The target is a CoA-binding protein from Bacteriovoracaceae, or possibly one domain of it.

Target sequence: MKVVVFGYSENPERYSNMAANLLHDYKHEVVTINPRQEEELKKINTTFHTLTLYVNPQISDKYQDLLLSSKPKRVIFNPGTENPALEKKFEAQGAEVVIGCTLVMLRTQQFD

Starting nanobody, numbered sequentially along the chain: EVQLVESGGGLVQAGGSLRLSCVASGIDISLRYMAWYRQPPGNERDWVATIISDLLMYADSVKGRFTVSRDNAKNTLYLQMNSLEPEDTATYYCWDASRRIWGQGTLVTVSS

Structure prediction before any mutation:
Amino acid sequence: MKVVVFGYSENPERYSNMAANLLHDYKHEVVTINPRQEEELKKINTTFHTLTLYVNPQISDKYQDLLLSSKPKRVIFNPGTENPALEKKFEAQGAEVVIGCTLVMLRTQQFD
Amino acid sequence: EVQLVESGGGLVQAGGSLRLSCVASGIDISLRYMAWYRQPPGNERDWVATIISDLLMYADSVKGRFTVSRDNAKNTLYLQMNSLEPEDTATYYCWDASRRIWGQGTLVTVSS
Repeated sequence: MKVVVFGYSENPERYSNMAANLLHDYKHEVVTINPRQEEELKKINTTFHTLTLYVNPQISDKYQDLLLSSKPKRVIFNPGTENPALEKKFEAQGAEVVIGCTLVMLRTQQFD
Repeated sequence: EVQLVESGGGLVQAGGSLRLSCVASGIDISLRYMAWYRQPPGNERDWVATIISDLLMYADSVKGRFTVSRDNAKNTLYLQMNSLEPEDTATYYCWDASRRIWGQGTLVTVSS
């Protein structure tokens, strides 16, 4: 499936980098977005299934309108990214909200 | 009824160590998604560390200094904190993701 990794880092020691690589290994199409590079934000203007978040709540609050307007079918809040207000807004749109870990979901075959 | 009770906080000099405990009742913590958060005085609650199954994840600010672990026989989550700095001063909270429950917190004060 097509997956957006929001909060991507090119540093291989960062969890968002590891997640993007593992998603590729499991044959998913991956779109990586580093929101510190504002020009990358437009990459979310694509049809995709899953949004996986690797940003803290202050950053996801800053970009919440962009994230909500992307209309993902599923949103994964990875460790350290939990944002209860945003979680409820995605649920209200009909998205599946997962409080979890993309790496664990992939390794345990719970990602799909 | 599910309860998480933190202990082990206190006053410690910079460079020192503390081990925090979170005793769970009403749930079996084995393999569960559990985390430590901290709230510095006058600031927002920040993520510190997560344990999911056998995966350990840490915030950058504590990586290499803090270790999260659990003892399934005692149904207890631990946070070993080494090389403490004044910036580590906070109330530390244990969190269970699936029940979305918090402990009451334990205060750690690191003096310079």

All structures and binding effects described here come from computation, not experiment.

## Variant 1: W95I

What happens when W95, in the binder's CDR3, becomes isoleucine?

Prediction: The mutation is expected to hurt. Tryptophan rests against E82 in a target loop, whereas isoleucine keeps no lasting contact, probably because it lacks the ring's reach. The starting design remains the incumbent, the best so far.

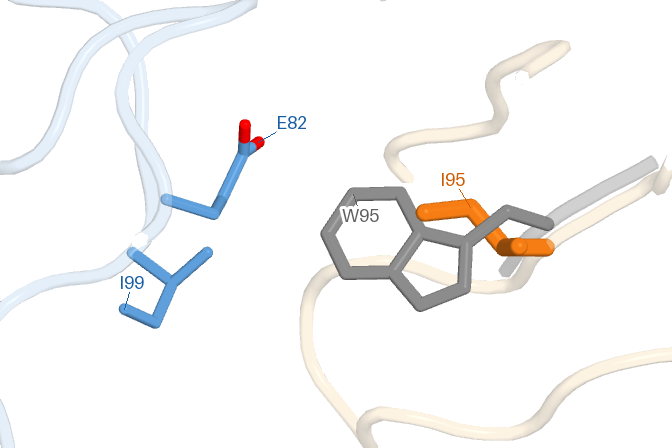
W95I near E82 and I99, with the old side chain gray, the new one orange and target residues blue. Here and below, any dashes link polar atoms that lie close in one sampled model; the text follows the consensus of the predictions, so the two can differ.

## Variant 2: Y33T and I52V

How do smaller side chains fare at CDR1 position 33 and CDR2 position 52?

Prediction: Together they are expected to hurt. Y33 hydrogen-bonds to the target's E82 and lies against I99 and G100, while I52 touches C101 and V104. The variant has no reliable modelled pose, so neither mutation can be singled out.

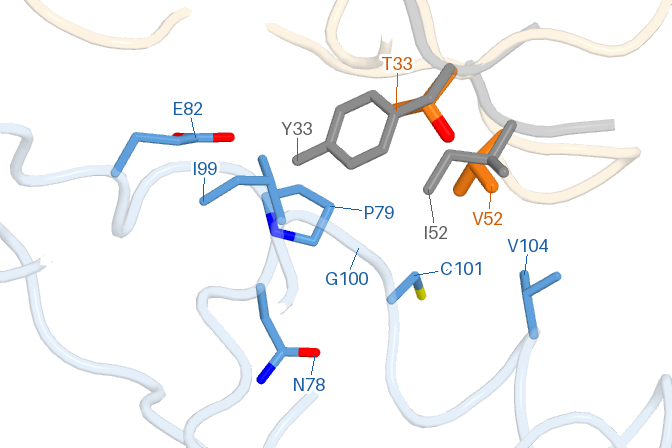
Y33T and I52V with target residues E82, I99, G100, C101 and V104.

## Variant 3: Y33H and L55F

What about histidine at 33, with phenylalanine at 55 in CDR2?

Prediction: This pair is expected to help greatly and becomes the incumbent. H33 still covers the target's I99 and G100, but trades the hydrogen bond to E82 for one to the backbone of I99. Where leucine reached only V104, F55 spreads along the target helix to R107 and T108, whose side-chain carbons can suit a flat ring. The binder's M57 also takes over the C101 contact from I52. Either mutation, or both, could supply the gain.

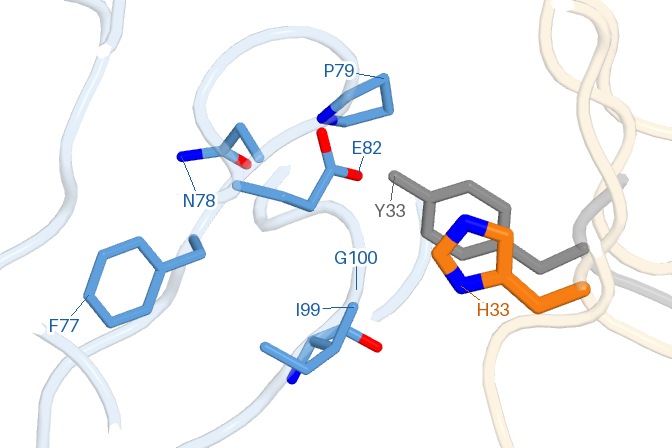
Y33H among target residues P79, E82, I99 and G100.

## Variant 4: T50D and I52V

How does CDR2 respond to aspartate at 50 and valine at 52?

Prediction: Expect them to hurt badly, with no dependable pose emerging. In the incumbent, T50 sits against the target's P79, and I52 only grazes G100, C101 and V104. A charge beside nonpolar proline may be costly, though valine could share the blame.

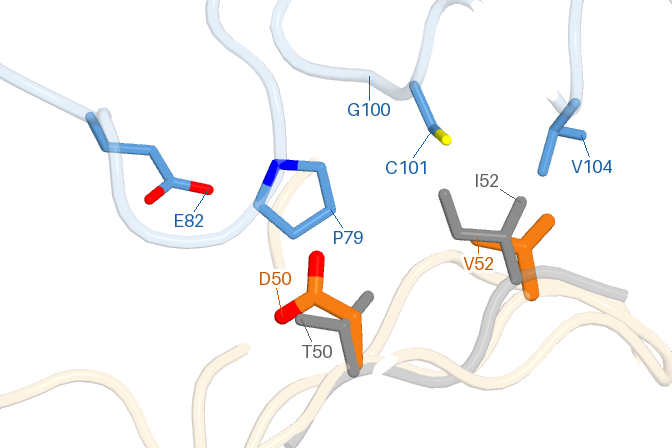
T50D and I52V laid onto the earlier design's pose, near P79, G100, C101 and V104.

## Variant 5: H33F and F55Y

What if the binder carries different rings at both 33 and 55?

Prediction: The swap is expected to hurt substantially. F33 still covers the target's I99 and G100, but has no polar atom to bond with the I99 backbone. Y55 keeps V104 and R107 while losing T108. Both losses are plausible causes.

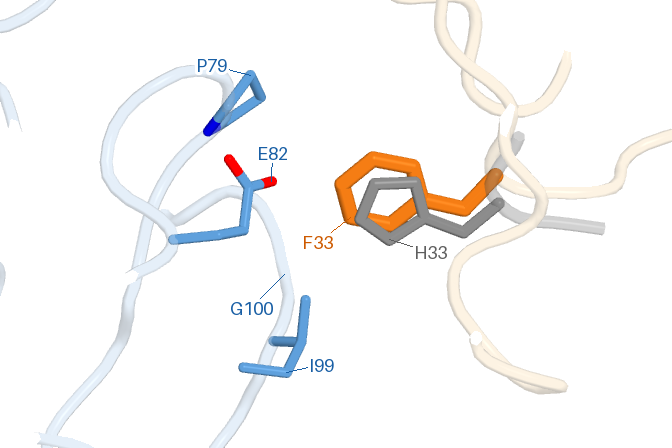
H33F beside the target's P79, E82, I99 and G100.

## Variant 6: S53M

What does methionine do in place of CDR2's S53?

Prediction: It is expected to help, and joins the incumbent. Serine has no consistent contact here, but methionine reaches T108 on the target helix. Its long, flexible, nonpolar side chain probably adds packing that serine is too short to offer.

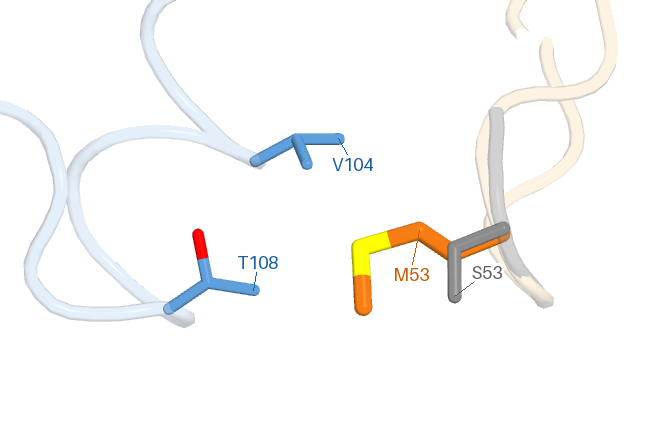
S53M with the target's V104 and T108.

## Variant 7: H33W and Y58W

How do tryptophans at 33 and at CDR2 position 58 compare?

Prediction: They are expected to hurt severely, and the complex cannot be placed with confidence. In the incumbent, H33 bonds to the target's I99 backbone and Y58 makes a backbone hydrogen bond with Y15. The larger rings may crowd either site.

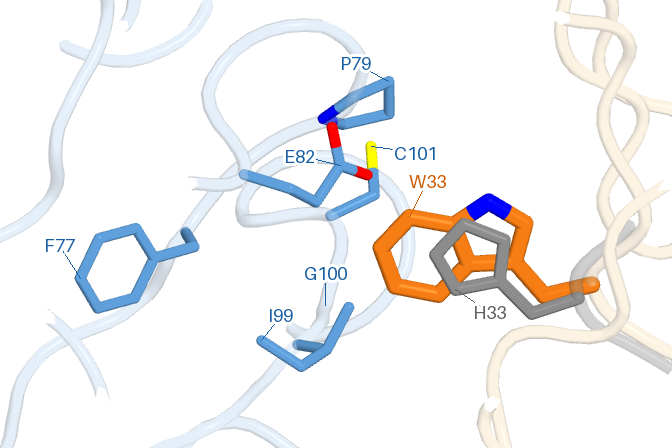
H33W near target residues P79, E82, I99 and G100.

## Variant 8: F55W and Y58R

What follows from tryptophan at 55 and arginine at 58?

Prediction: Little change is expected, and the incumbent stays. W55 lies on the target's V104 and R107, as F55 now does. R58 preserves the hydrogen bond with Y15, which makes sense for a backbone interaction that needs no particular side chain.

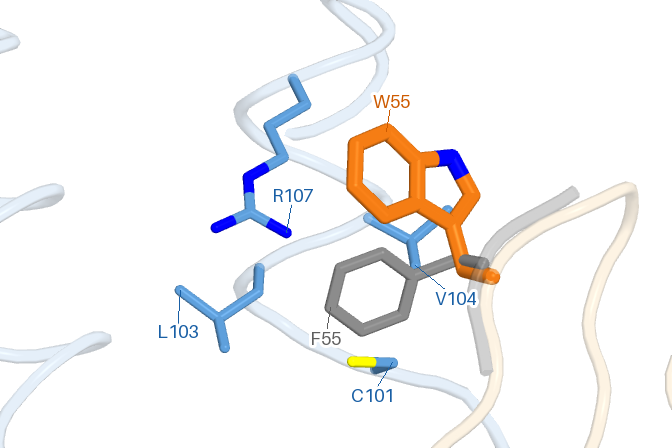
F55W against the target's L103, V104 and R107.

## Variant 9: I52T

What is the effect of threonine alone at binder position 52?

Prediction: This is expected to hurt a great deal. Isoleucine packs against the target's V104, while the smaller, more polar threonine merely brushes it and C101. The H33 bond to I99 and the M57 contact with C101 also disappear, suggesting that I52 helps seat its neighbours.

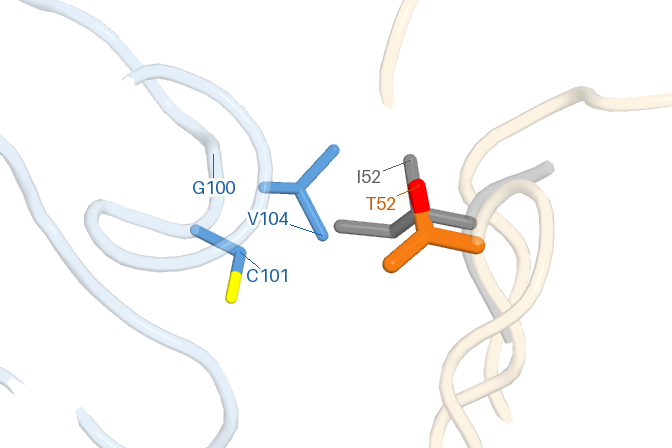
I52T beside target residues G100, C101 and V104.

## Variant 10: Y58V and W95K

How does the binder fare with valine at 58 and lysine at 95?

Prediction: The combination is expected to hurt heavily. Lysine could in principle pair with the target's E82, where W95 rests, but no trustworthy pose results. Whether Y58's backbone bond with Y15 survives in V58 is therefore unknown too.

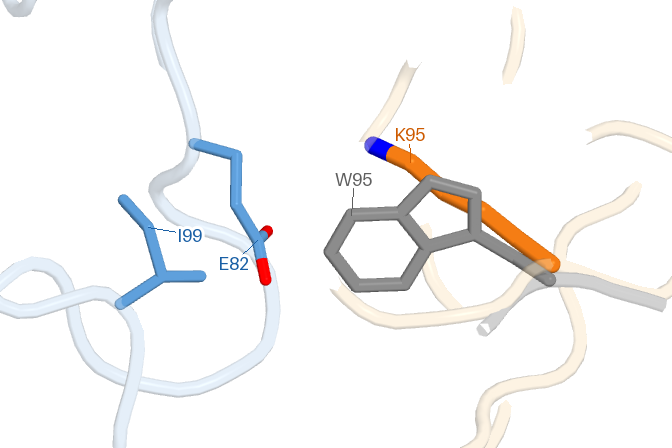
W95K near the target's E82 and I99.

## Variant 11: H33Y and A97S

What if tyrosine returns to 33, alongside serine at 97 in CDR3?

Prediction: These are expected to hurt. Y33 keeps the packing on the target's I99 and G100, but hydrogen-bonds to E82 instead of the I99 backbone. Alanine and serine at 97 both just skim I99, so the changed bond is the likelier, though unproven, cause.

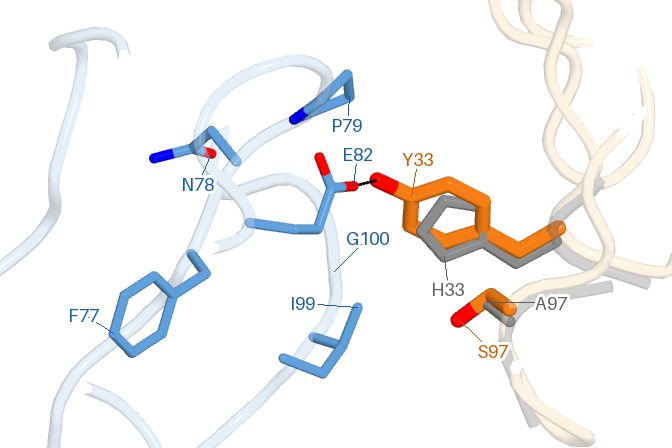
H33Y and A97S with target residues E82, I99 and G100.

## Variant 12: T50Y and F55R

Where do tyrosine at 50 and arginine at 55 take the binder?

Prediction: They are expected to hurt sharply, leaving the binding pose uncertain. Tyrosine may be too bulky for T50's place against the target's P79. Arginine also puts a positive charge where F55 meets V104 and the positive R107.

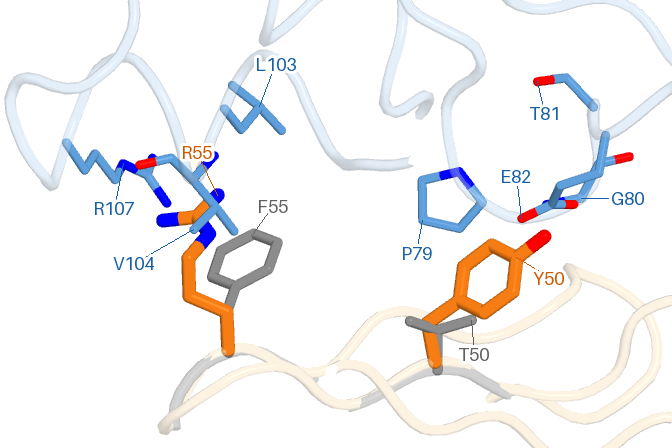
T50Y and F55R laid onto the earlier design's pose, near P79, V104 and R107.

## Variant 13: H33N

How does asparagine compare with histidine at 33?

Prediction: Asparagine is expected to hurt. It retains the hydrogen bond to the target's I99 backbone but gives up the packing on I99 and G100, and the binder's I52 slips off V104. Histidine's advantage seems to be that it supplies both a polar atom and a ring.

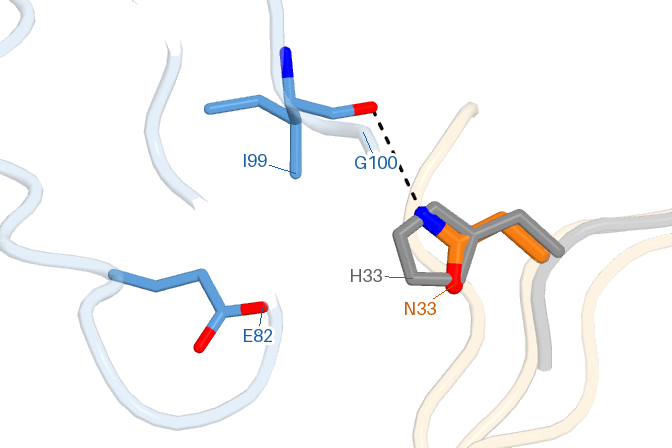
H33N next to the target's E82, I99 and G100.

## Variant 14: I29T and F55L

What about threonine at 29 in CDR1, with leucine back at 55?

Prediction: The pair is expected to hurt. Neither residue at 29 steadily touches the target. L55 holds V104 and picks up L103, but loses R107. Nearby contacts shift: the binder's L56 replaces Y58 in bonding to Y15, I52 replaces M57 on C101, M53 gains V104, and H33 loses its bond to I99. Removing the ring may reseat CDR2, although I29T could contribute.

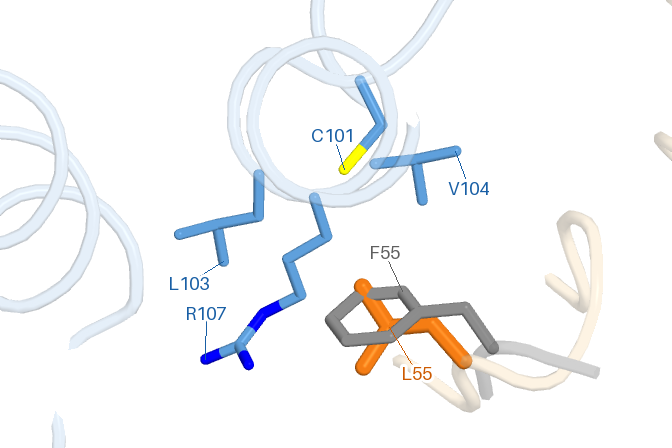
F55L with target residues L103, V104 and R107.

## Variant 15: F55N

What does a small polar amide do at binder position 55?

Prediction: It is expected to hurt considerably. F55 spans the target's V104 and R107, while asparagine meets only V104. An amide is probably a poor cover for this nonpolar patch of helix.

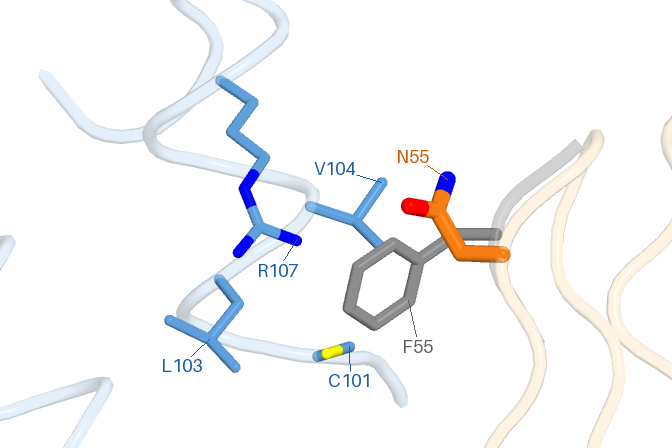
F55N near the target's V104 and R107.

## Variant 16: F55V

And what does a small nonpolar side chain do there?

Prediction: Valine, too, is expected to hurt greatly. It keeps the target's V104 but misses R107, and C101 passes from the binder's M57 to I52. Hydrophobicity alone seems insufficient at 55, where reach also appears to matter.

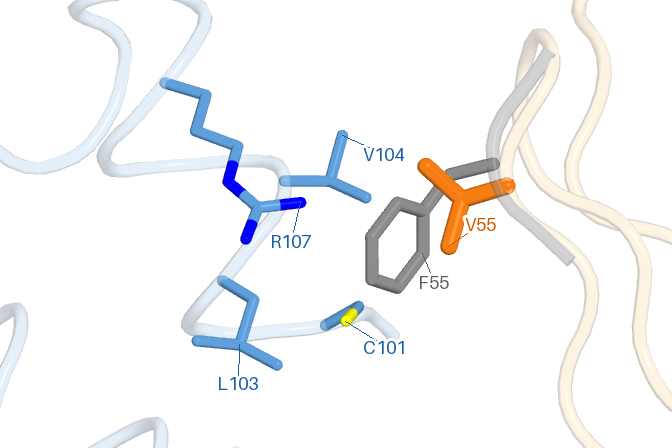
F55V alongside target residues C101, V104 and R107.

## Variant 17: M57L and R99K

How do leucine at 57 in CDR2 and lysine at 99 in CDR3 fare?

Prediction: They are expected to help, and both enter the incumbent. L57 keeps methionine's contacts with the target's Y15 and C101 but drops P79. Neither arginine nor lysine at binder position 99 makes a stable contact. The contacts do not explain the gain or reveal which mutation provides it.

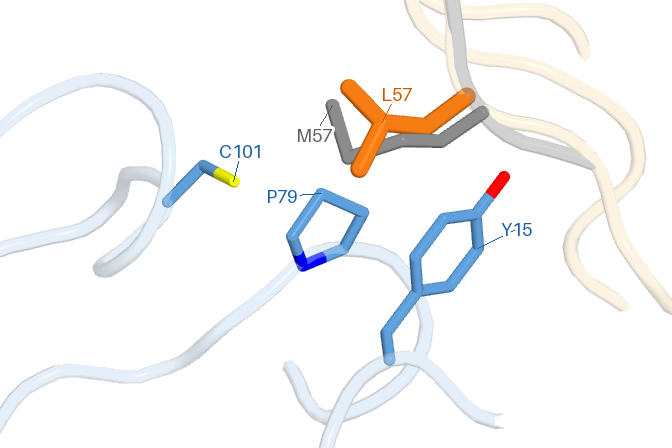
M57L with the target's Y15, P79 and C101.

## Variant 18: I52L

What happens when I52 becomes its isomer, leucine?

Prediction: The change is expected to hurt. Isoleucine rests on the target's V104, whereas leucine makes only glancing contact with G100, C101 and V104. Since both are nonpolar and equally large, the position of the branch probably matters.

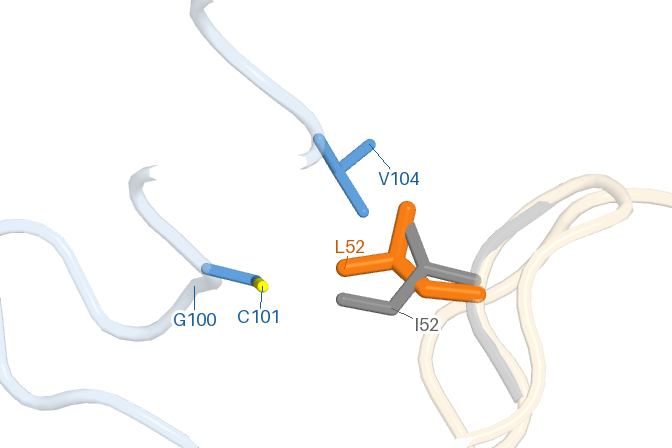
I52L near target residues G100, C101 and V104.

## Variant 19: T50I and F55Y

What comes of isoleucine at 50 together with tyrosine at 55?

Prediction: They are expected to hurt badly, and no convincing pose is found. In the incumbent, T50 meets the target's P79, and F55 covers V104, R107 and T108. Extra bulk at 50 or the added hydroxyl at 55 could disturb that fit.

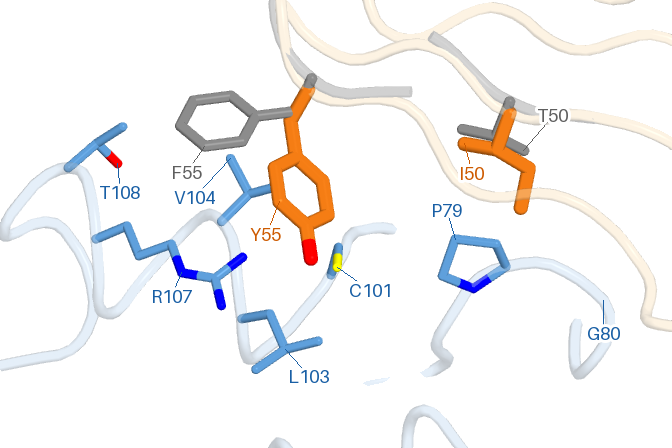
T50I and F55Y laid onto the earlier design's pose, near P79, V104, R107 and T108.

## What this target wants

The best design overall is variant 17, carrying Y33H, S53M, L55F, M57L and R99K. It is predicted to bind far better than the start, and its interface is modelled with confidence.

Final sequence: EVQLVESGGGLVQAGGSLRLSCVASGIDISLRHMAWYRQPPGNERDWVATIIMDFLLYADSVKGRFTVSRDNAKNTLYLQMNSLEPEDTATYYCWDASKRIWGQGTLVTVSS

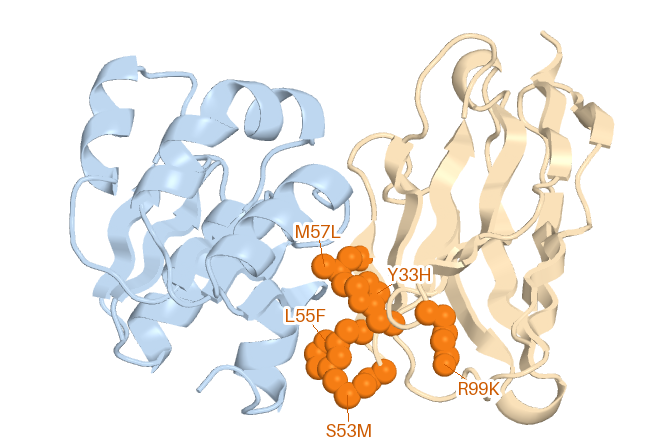
The final complex, with the target pale blue, the binder pale orange and side chains that differ from the start as orange spheres.

The predictions favor nonpolar CDR2 side chains along the target helix: isoleucine at 52 on V104, methionine at 53 on T108, and phenylalanine at 55 across V104, R107 and T108. Tryptophan at 55 appears tolerated, at least alongside Y58R. At 33 they favor histidine, which both bonds to the I99 backbone and packs on I99 and G100. Leucine at 57, tested only with R99K, covers Y15 and C101.

Several starting contacts persist around this core. The binder's W47 lies on P79 and G80, T50 on P79, and W95 on E82. Y37 hydrogen-bonds to E82, Y58 makes a backbone bond with Y15, and D60 and R100 form salt bridges with the target's R14 and E87, respectively. Of these binder positions, 37, 47, 60 and 100 are never varied, so their preferences remain untested.

The predictions argue against small side chains at 55, threonine or leucine at 52, asparagine at 33 and isoleucine at 95. Replacing T50 or putting tyrosine at 55 also fares poorly every time, though always alongside another mutation.